The site on the DUF4240 domain-containing protein posed a mixed chemical problem. Aromatic and aliphatic side chains lay among acidic ones, beside a strand whose backbone was open to hydrogen bonding, so a nanobody had to cover nonpolar surface while accommodating the polar groups around it. Every structure and every verdict on binding came from prediction, not measurement.

Target sequence: MAWTVFEYLYRDADNHKAFGKVALEGVGADADWSAALKKLDEELYFVAEQVGLPPLYDRLYRWSENAPTDSDHYWHEFIAISVLDESILPTDISPVGTTEAFLDRLMGVGSWNIRPS

Starting nanobody: QVQLQESGGGLVQAGGSLRLSCAASGRTPGTFYMGWYRQAPGKEREFVATITRSGSTNYADSVKGRFTISRDNAKNTVYLQMNSLKPEDTAVYYCAASTRYVSGGSYLDEDDVTYWGQGTQVTVSS

In the starting model, CDR3 ran along the target strand from Phe78 to Val83, CDR1 reached target Trp33 and Asp85, and CDR2 met target Asp30. Each mutant of the nanobody was made from, and compared with, the best design so far, called the working design.

## Mutant 1: positions 32 and 102

Phe32→Ile/Val102→Trp replaced a ring resting on target Trp33 and Ile81 and enlarged a valine that grazed target Ile79 and Ala80. The mutant ranked lower and was set aside. It could not be placed reliably on the target, and either the lost ring or the added bulk may have been responsible.

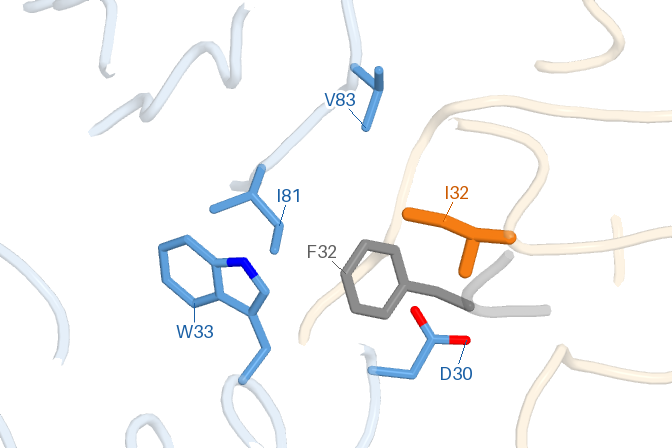
Phe32→Ile, with the old side chain in gray, the new one in orange, and target Asp30, Trp33, Ile81 and Val83 in blue. These views use one predicted model apiece and draw its polar contacts as dashes; the text counts only contacts that most of the models share.

## Mutant 2: position 53

Arg53→Met removed a CDR2 arginine that lay against target Asp30 and formed a salt bridge with it. This was predicted to improve binding greatly, and the mutant became the working design. Methionine touched target Asp30 and Trp33, while binder Thr31 gained hydrogen bonds to that aspartate and binder Phe32 reached target Val83. A flexible nonpolar chain probably suited the edge of the tryptophan better than a charged one.

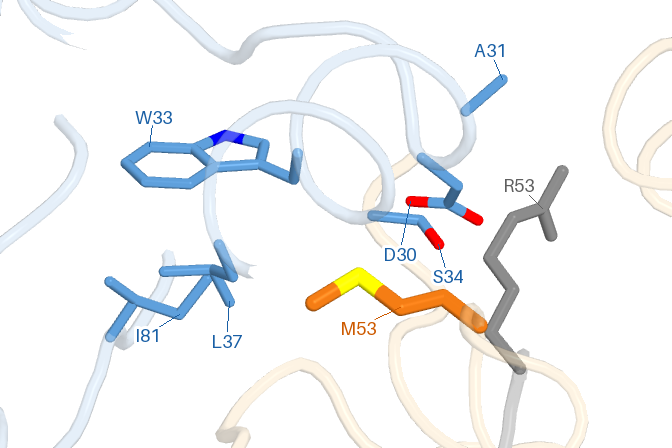
Arg53→Met among target Asp30, Trp33, Ser34 and Leu37.

## Mutant 3: positions 53 and 100

Met53→Leu/Arg100→Phe altered the methionine on target Asp30 and Trp33, along with a CDR3 arginine that paired with target Glu7 and hydrogen-bonded to target Ser82. The result was expected to be a weaker binder and was dropped. Leucine kept the methionine's partners and added target Ser34, whereas phenylalanine lay on target Ala80 and Ser82 without either polar bond. Losing those bonds seemed the likelier cost.

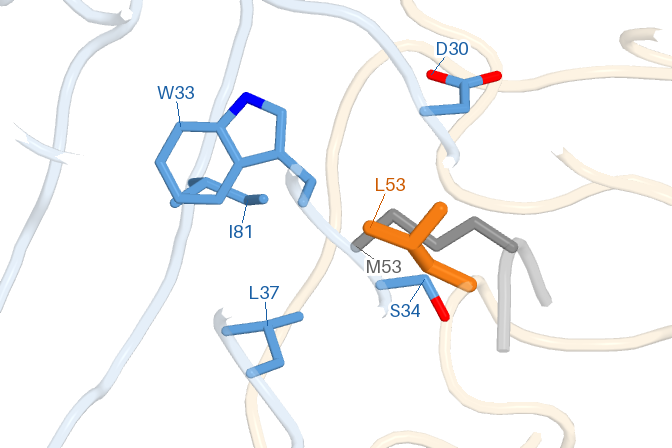
Met53→Leu beside target Asp30, Trp33 and Ser34.

## Mutant 4: positions 101 and 103

Tyr101→Leu/Ser103→Leu changed two residues whose backbones paired with the target strand. The tyrosine also covered target Leu37, Phe78 and Ile81, and the serine sat against target Phe78 and Ile79, hydrogen-bonding to the backbone of the former. The pair was predicted to be very harmful and was not kept. No dependable pose emerged. Leucine offers neither a broad ring nor a hydroxyl, so either site could have suffered.

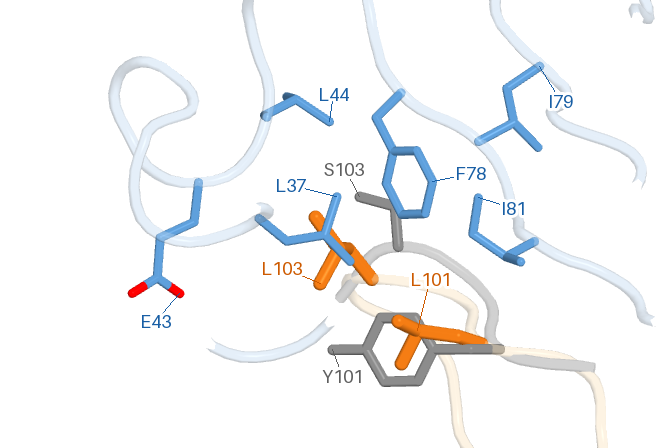
Tyr101→Leu/Ser103→Leu with target Leu37, Phe78, Ile79 and Ile81.

## Mutant 5: positions 32 and 102

In Phe32→Leu/Val102→Pro, the ring on target Trp33, Ile81 and Val83 was exchanged together with the valine skimming target Ile79 and Ala80. This mutant ranked far lower and was discarded. Leucine found no lasting contact, proline only brushed the strand, and binder Thr31, Arg100 and Tyr101 each lost an interaction. Leucine may have failed to fill the ring's space, and proline may have distorted CDR3.

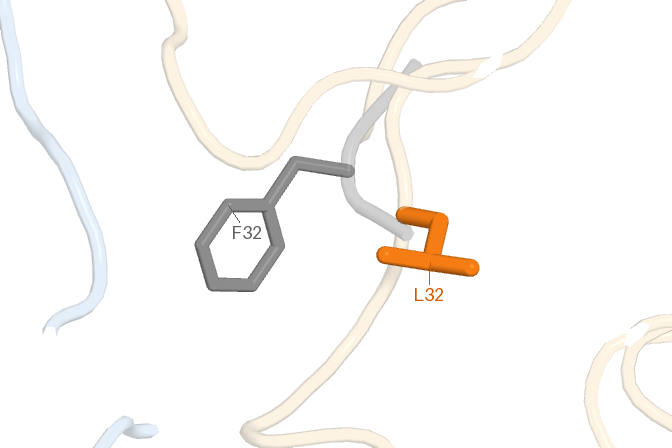
Phe32→Leu, with the old binder laid onto the new pose and no target residue near enough to draw.

## Mutant 6: positions 31 and 104

Thr31→Val/Gly104→Arg replaced a threonine hydrogen-bonded to target Asp30 and a glycine with no regular partner. Expected to be a stronger binder, it became the working design. Valine scarcely met the aspartate, but arginine formed a salt bridge with target Glu42 and leaned on target Leu44, and binder Tyr115 gained a hydrogen bond to target Asp85. The new ion pair plausibly outweighed the lost bonds, although neither mutation was tested alone.

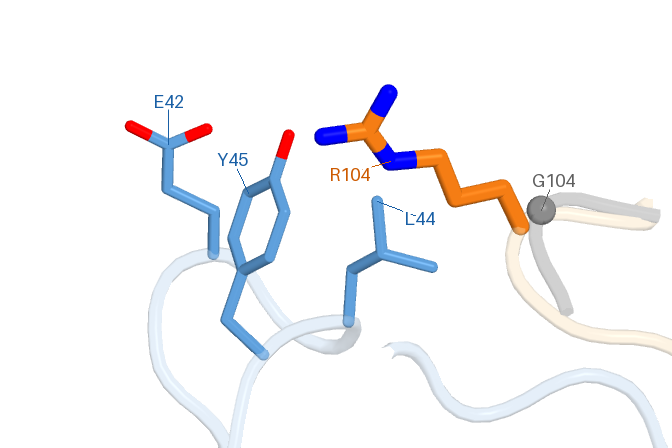
Gly104→Arg near target Glu42, Leu44 and Tyr45.

## Mutant 7: positions 32 and 103

Phe32→Leu/Ser103→Gln took the ring off target Trp33, Ile81 and Val83 and lengthened the serine bonded to the backbone of target Phe78 and Ile79. Binding was predicted to be severely impaired, so the working design stood. The model gave no trustworthy arrangement to inspect. Glutamine may have been too long for the serine's close bonds, but the missing ring could equally have explained the result.

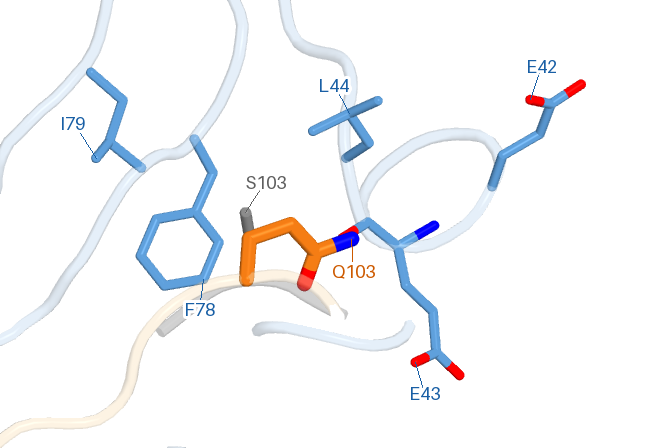
Ser103→Gln with target Glu42, Leu44, Phe78 and Ile79.

## Mutant 8: positions 32 and 102

Phe32→Leu/Val102→Phe removed the aromatic group facing target Trp33, Ile81 and Val83 and added one where valine lightly touched target Ile79 and Ala80. The mutant ranked much lower and was abandoned. Its position on the target was uncertain, but a ring in CDR3 apparently could not stand in for the one in CDR1.

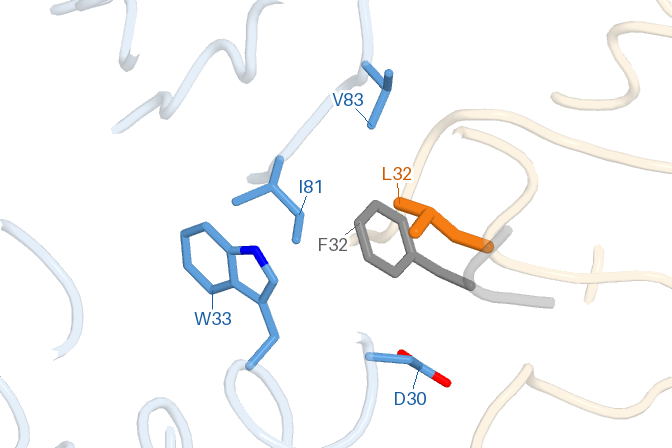
Phe32→Leu beside target Asp30, Trp33, Ile81 and Val83.

## Mutant 9: positions 31 and 100

Val31→Thr/Arg100→Phe restored threonine where valine grazed target Asp30 and replaced the arginine bonded to target Glu7 and Ser82. A much weaker binder was expected, and neither mutation was retained. Threonine recovered its hydrogen bonds, but phenylalanine touched only target Ala80, and binder Gly30 and Tyr115 lost their hydrogen bonds. As in mutant 3, the arginine's polar contacts appeared hard to replace with a ring.

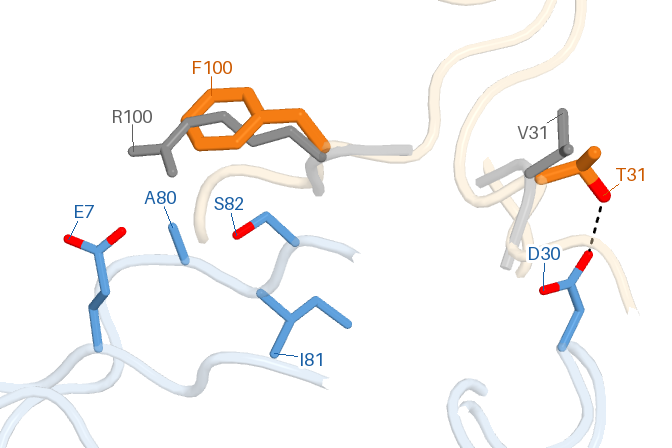
Val31→Thr/Arg100→Phe with target Glu7, Asp30, Ala80 and Ser82.

## Mutant 10: positions 31 and 101

Val31→Ile/Tyr101→Asn enlarged the valine at the fringe of target Asp30 and shortened the tyrosine covering target Leu37, Phe78 and Ile81. The combination was predicted to be highly harmful and was rejected. Although no pose was secure enough to show why, a small polar amide seemed a poor match for that hydrophobic patch.

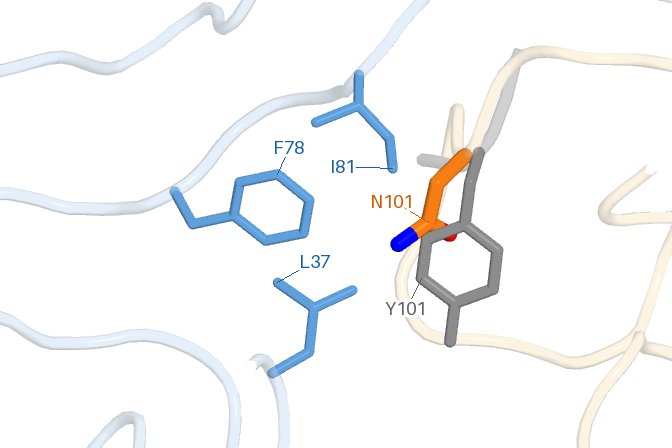
Tyr101→Asn, with the mutant laid onto the earlier design's pose beside target Leu37, Phe78 and Ile81.

## Mutant 11: position 100

Arg100→Ser changed only the residue linked to target Glu7 and Ser82. It was predicted to impair binding, and arginine stayed. Serine still hydrogen-bonded to target Ser82, but the salt bridge was gone, which suggested that the pairing with target Glu7 contributed in its own right.

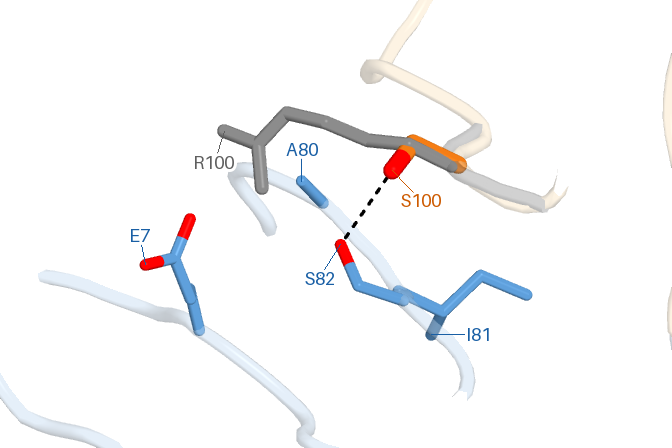
Arg100→Ser near target Glu7, Ala80 and Ser82.

## Mutant 12: position 115

Tyr115→Asp put an acid in place of the CDR3 tyrosine hydrogen-bonded to target Asp85. The mutation was predicted to be harmless, ranking about level, and was not adopted. Aspartate had no consistent partner, while binder Arg27 and Thr99 settled against target Val83. The tyrosine's bond was probably dispensable, or else offset by these contacts.

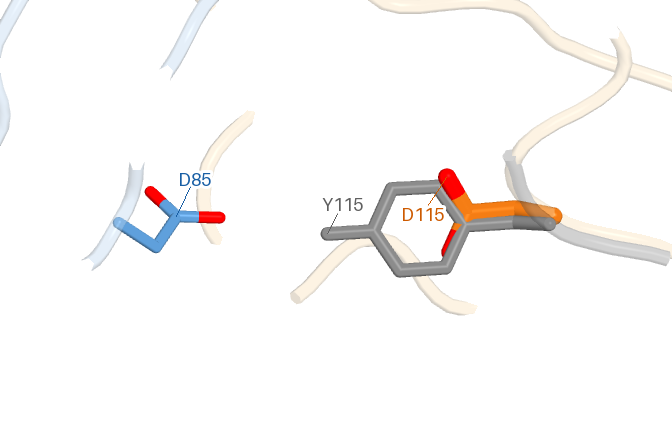
Tyr115→Asp and target Asp85.

## Mutant 13: positions 101 and 102

Tyr101→Val/Val102→Ile shrank the side chain on target Leu37, Phe78 and Ile81 and extended its neighbor, which brushed target Ile79 and Ala80. The mutant ranked far below the working design and went no further. Binder Val101 kept the backbone bond and packing with target Ile81 but lost the other partners, and isoleucine remained peripheral. Strand pairing thus seemed insufficient without the ring's reach.

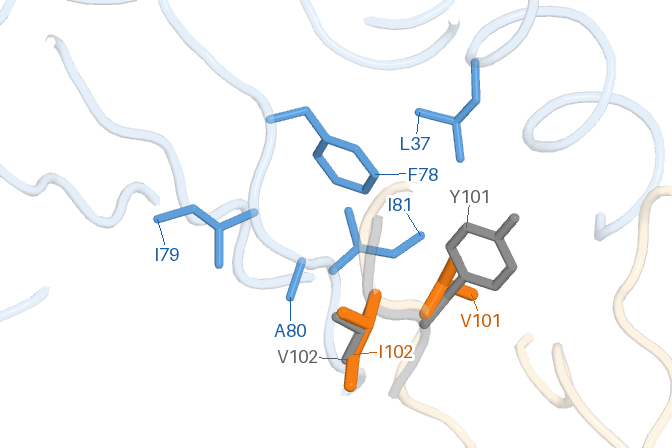
Tyr101→Val/Val102→Ile with target Leu37 and the stretch from Phe78 to Ile81.

## Mutant 14: positions 32 and 53

Phe32→Arg/Met53→Leu introduced a charge at the position facing target Trp33, Ile81 and Val83 and replaced the methionine on target Asp30, Trp33 and Ser34. This was expected to be a far weaker binder and was set aside. Leucine kept the methionine's partners. Arginine paired with target Asp30 and bonded to the backbone of target Val27, but retained only Ile81 of the ring's partners. The pose shifted, and binder Gly30, Thr99 and Tyr115 lost hydrogen bonds. The new salt bridge apparently could not repay the disrupted fit.

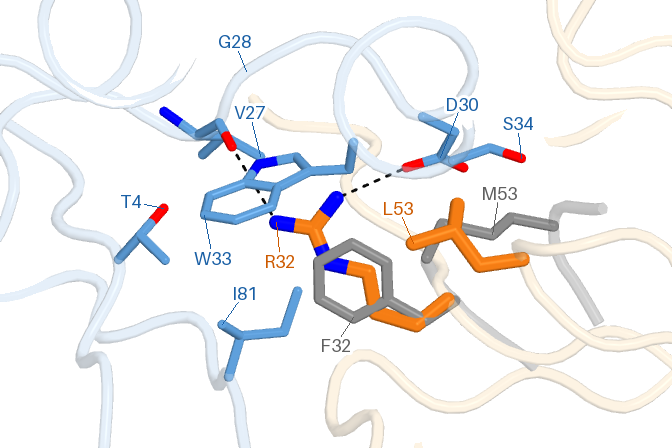
Phe32→Arg/Met53→Leu among target Val27, Asp30, Trp33, Ser34 and Ile81.

## Mutant 15: positions 29 and 115

Pro29→Asp/Tyr115→Phe replaced a CDR1 proline in faint contact with target Val27, Gly28 and Asp30 and the tyrosine bonded to target Asp85. The pair was predicted to be helpful and entered the working design. Aspartate rested on target Gly28, close to the like charge of target Asp30, and phenylalanine made no persistent contact. Binder Phe32 and Thr99 gained packing on target Asp30 and Val83, respectively. Removing proline may have relaxed the loop, but the contacts did not clearly explain the gain.

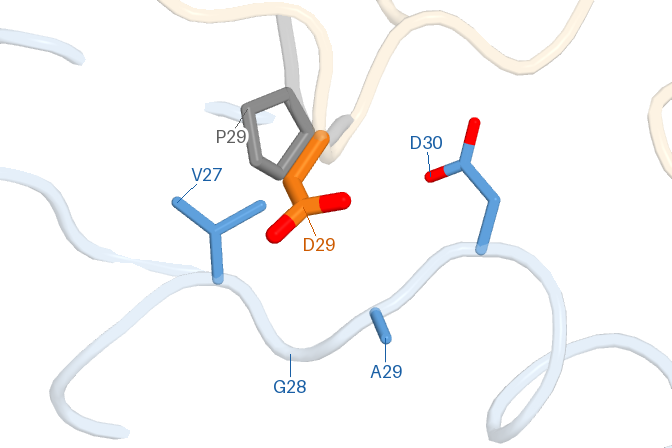
Pro29→Asp beside target Val27, Gly28, Ala29 and Asp30.

## Mutant 16: positions 53 and 100

Met53→Tyr/Arg100→Lys exchanged the methionine on target Asp30, Trp33 and Ser34 and the arginine engaging target Glu7 and Ser82. It ranked lower, leaving the working design unchanged. Tyrosine traded target Trp33 for Ala31, lysine merely lay against target Ser82, and binder Phe32 lost target Val83. Positive charge alone seemed not to secure the salt bridge, though the tyrosine may also have carried a cost.

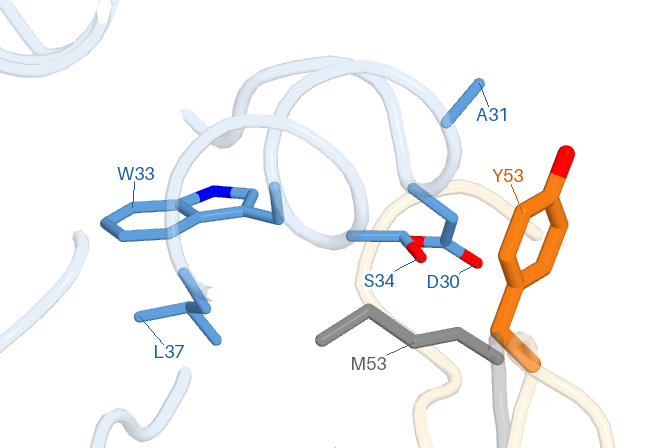
Met53→Tyr with target Asp30, Ala31, Trp33 and Ser34.

## What the predictions favored

The best design was mutant 15, which carried Pro29→Asp/Thr31→Val/Arg53→Met/Gly104→Arg/Tyr115→Phe. It ranked far higher than the start, and its interface was predicted with confidence.

Final sequence: QVQLQESGGGLVQAGGSLRLSCAASGRTDGVFYMGWYRQAPGKEREFVATITMSGSTNYADSVKGRFTISRDNAKNTVYLQMNSLKPEDTAVYYCAASTRYVSRGSYLDEDDVTFWGQGTQVTVSS

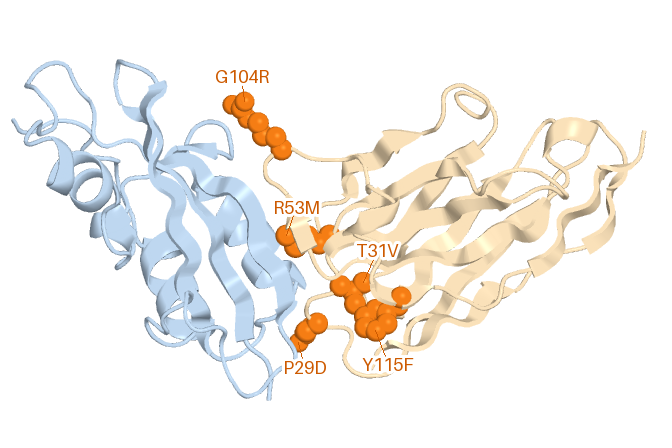
The whole final complex, with the target in pale blue, the binder in pale orange and the side chains that differ from the start as orange spheres.

The predictions favored two aromatic anchors on the binder: Phe32 against target Trp33, Ile81 and Val83, and Tyr101 against target Leu37, Phe78 and Ile81. Binder Thr99, Tyr101 and a small, hydroxyl-bearing Ser103 held the target strand through backbone hydrogen bonds. Every mutant that replaced either ring or that serine ranked lower, although each carried a second mutation.

Around this core, the models preferred a flexible nonpolar methionine at binder position 53, the only gain traced to a single mutation, and arginine at 100 for target Glu7. Binder Arg104, reaching target Glu42, was favored together with Val31. Binder position 115 appeared tolerant, and Asp29 was supported only alongside Phe115. The changes to avoid, on these predictions, were aliphatic or polar replacements for the rings, longer side chains at 103, and loss of Arg100. Salt bridges seemed useful toward target Glu7 and Glu42, whereas beside target Trp33 nonpolar packing was favored over an arginine at binder position 32 or 53.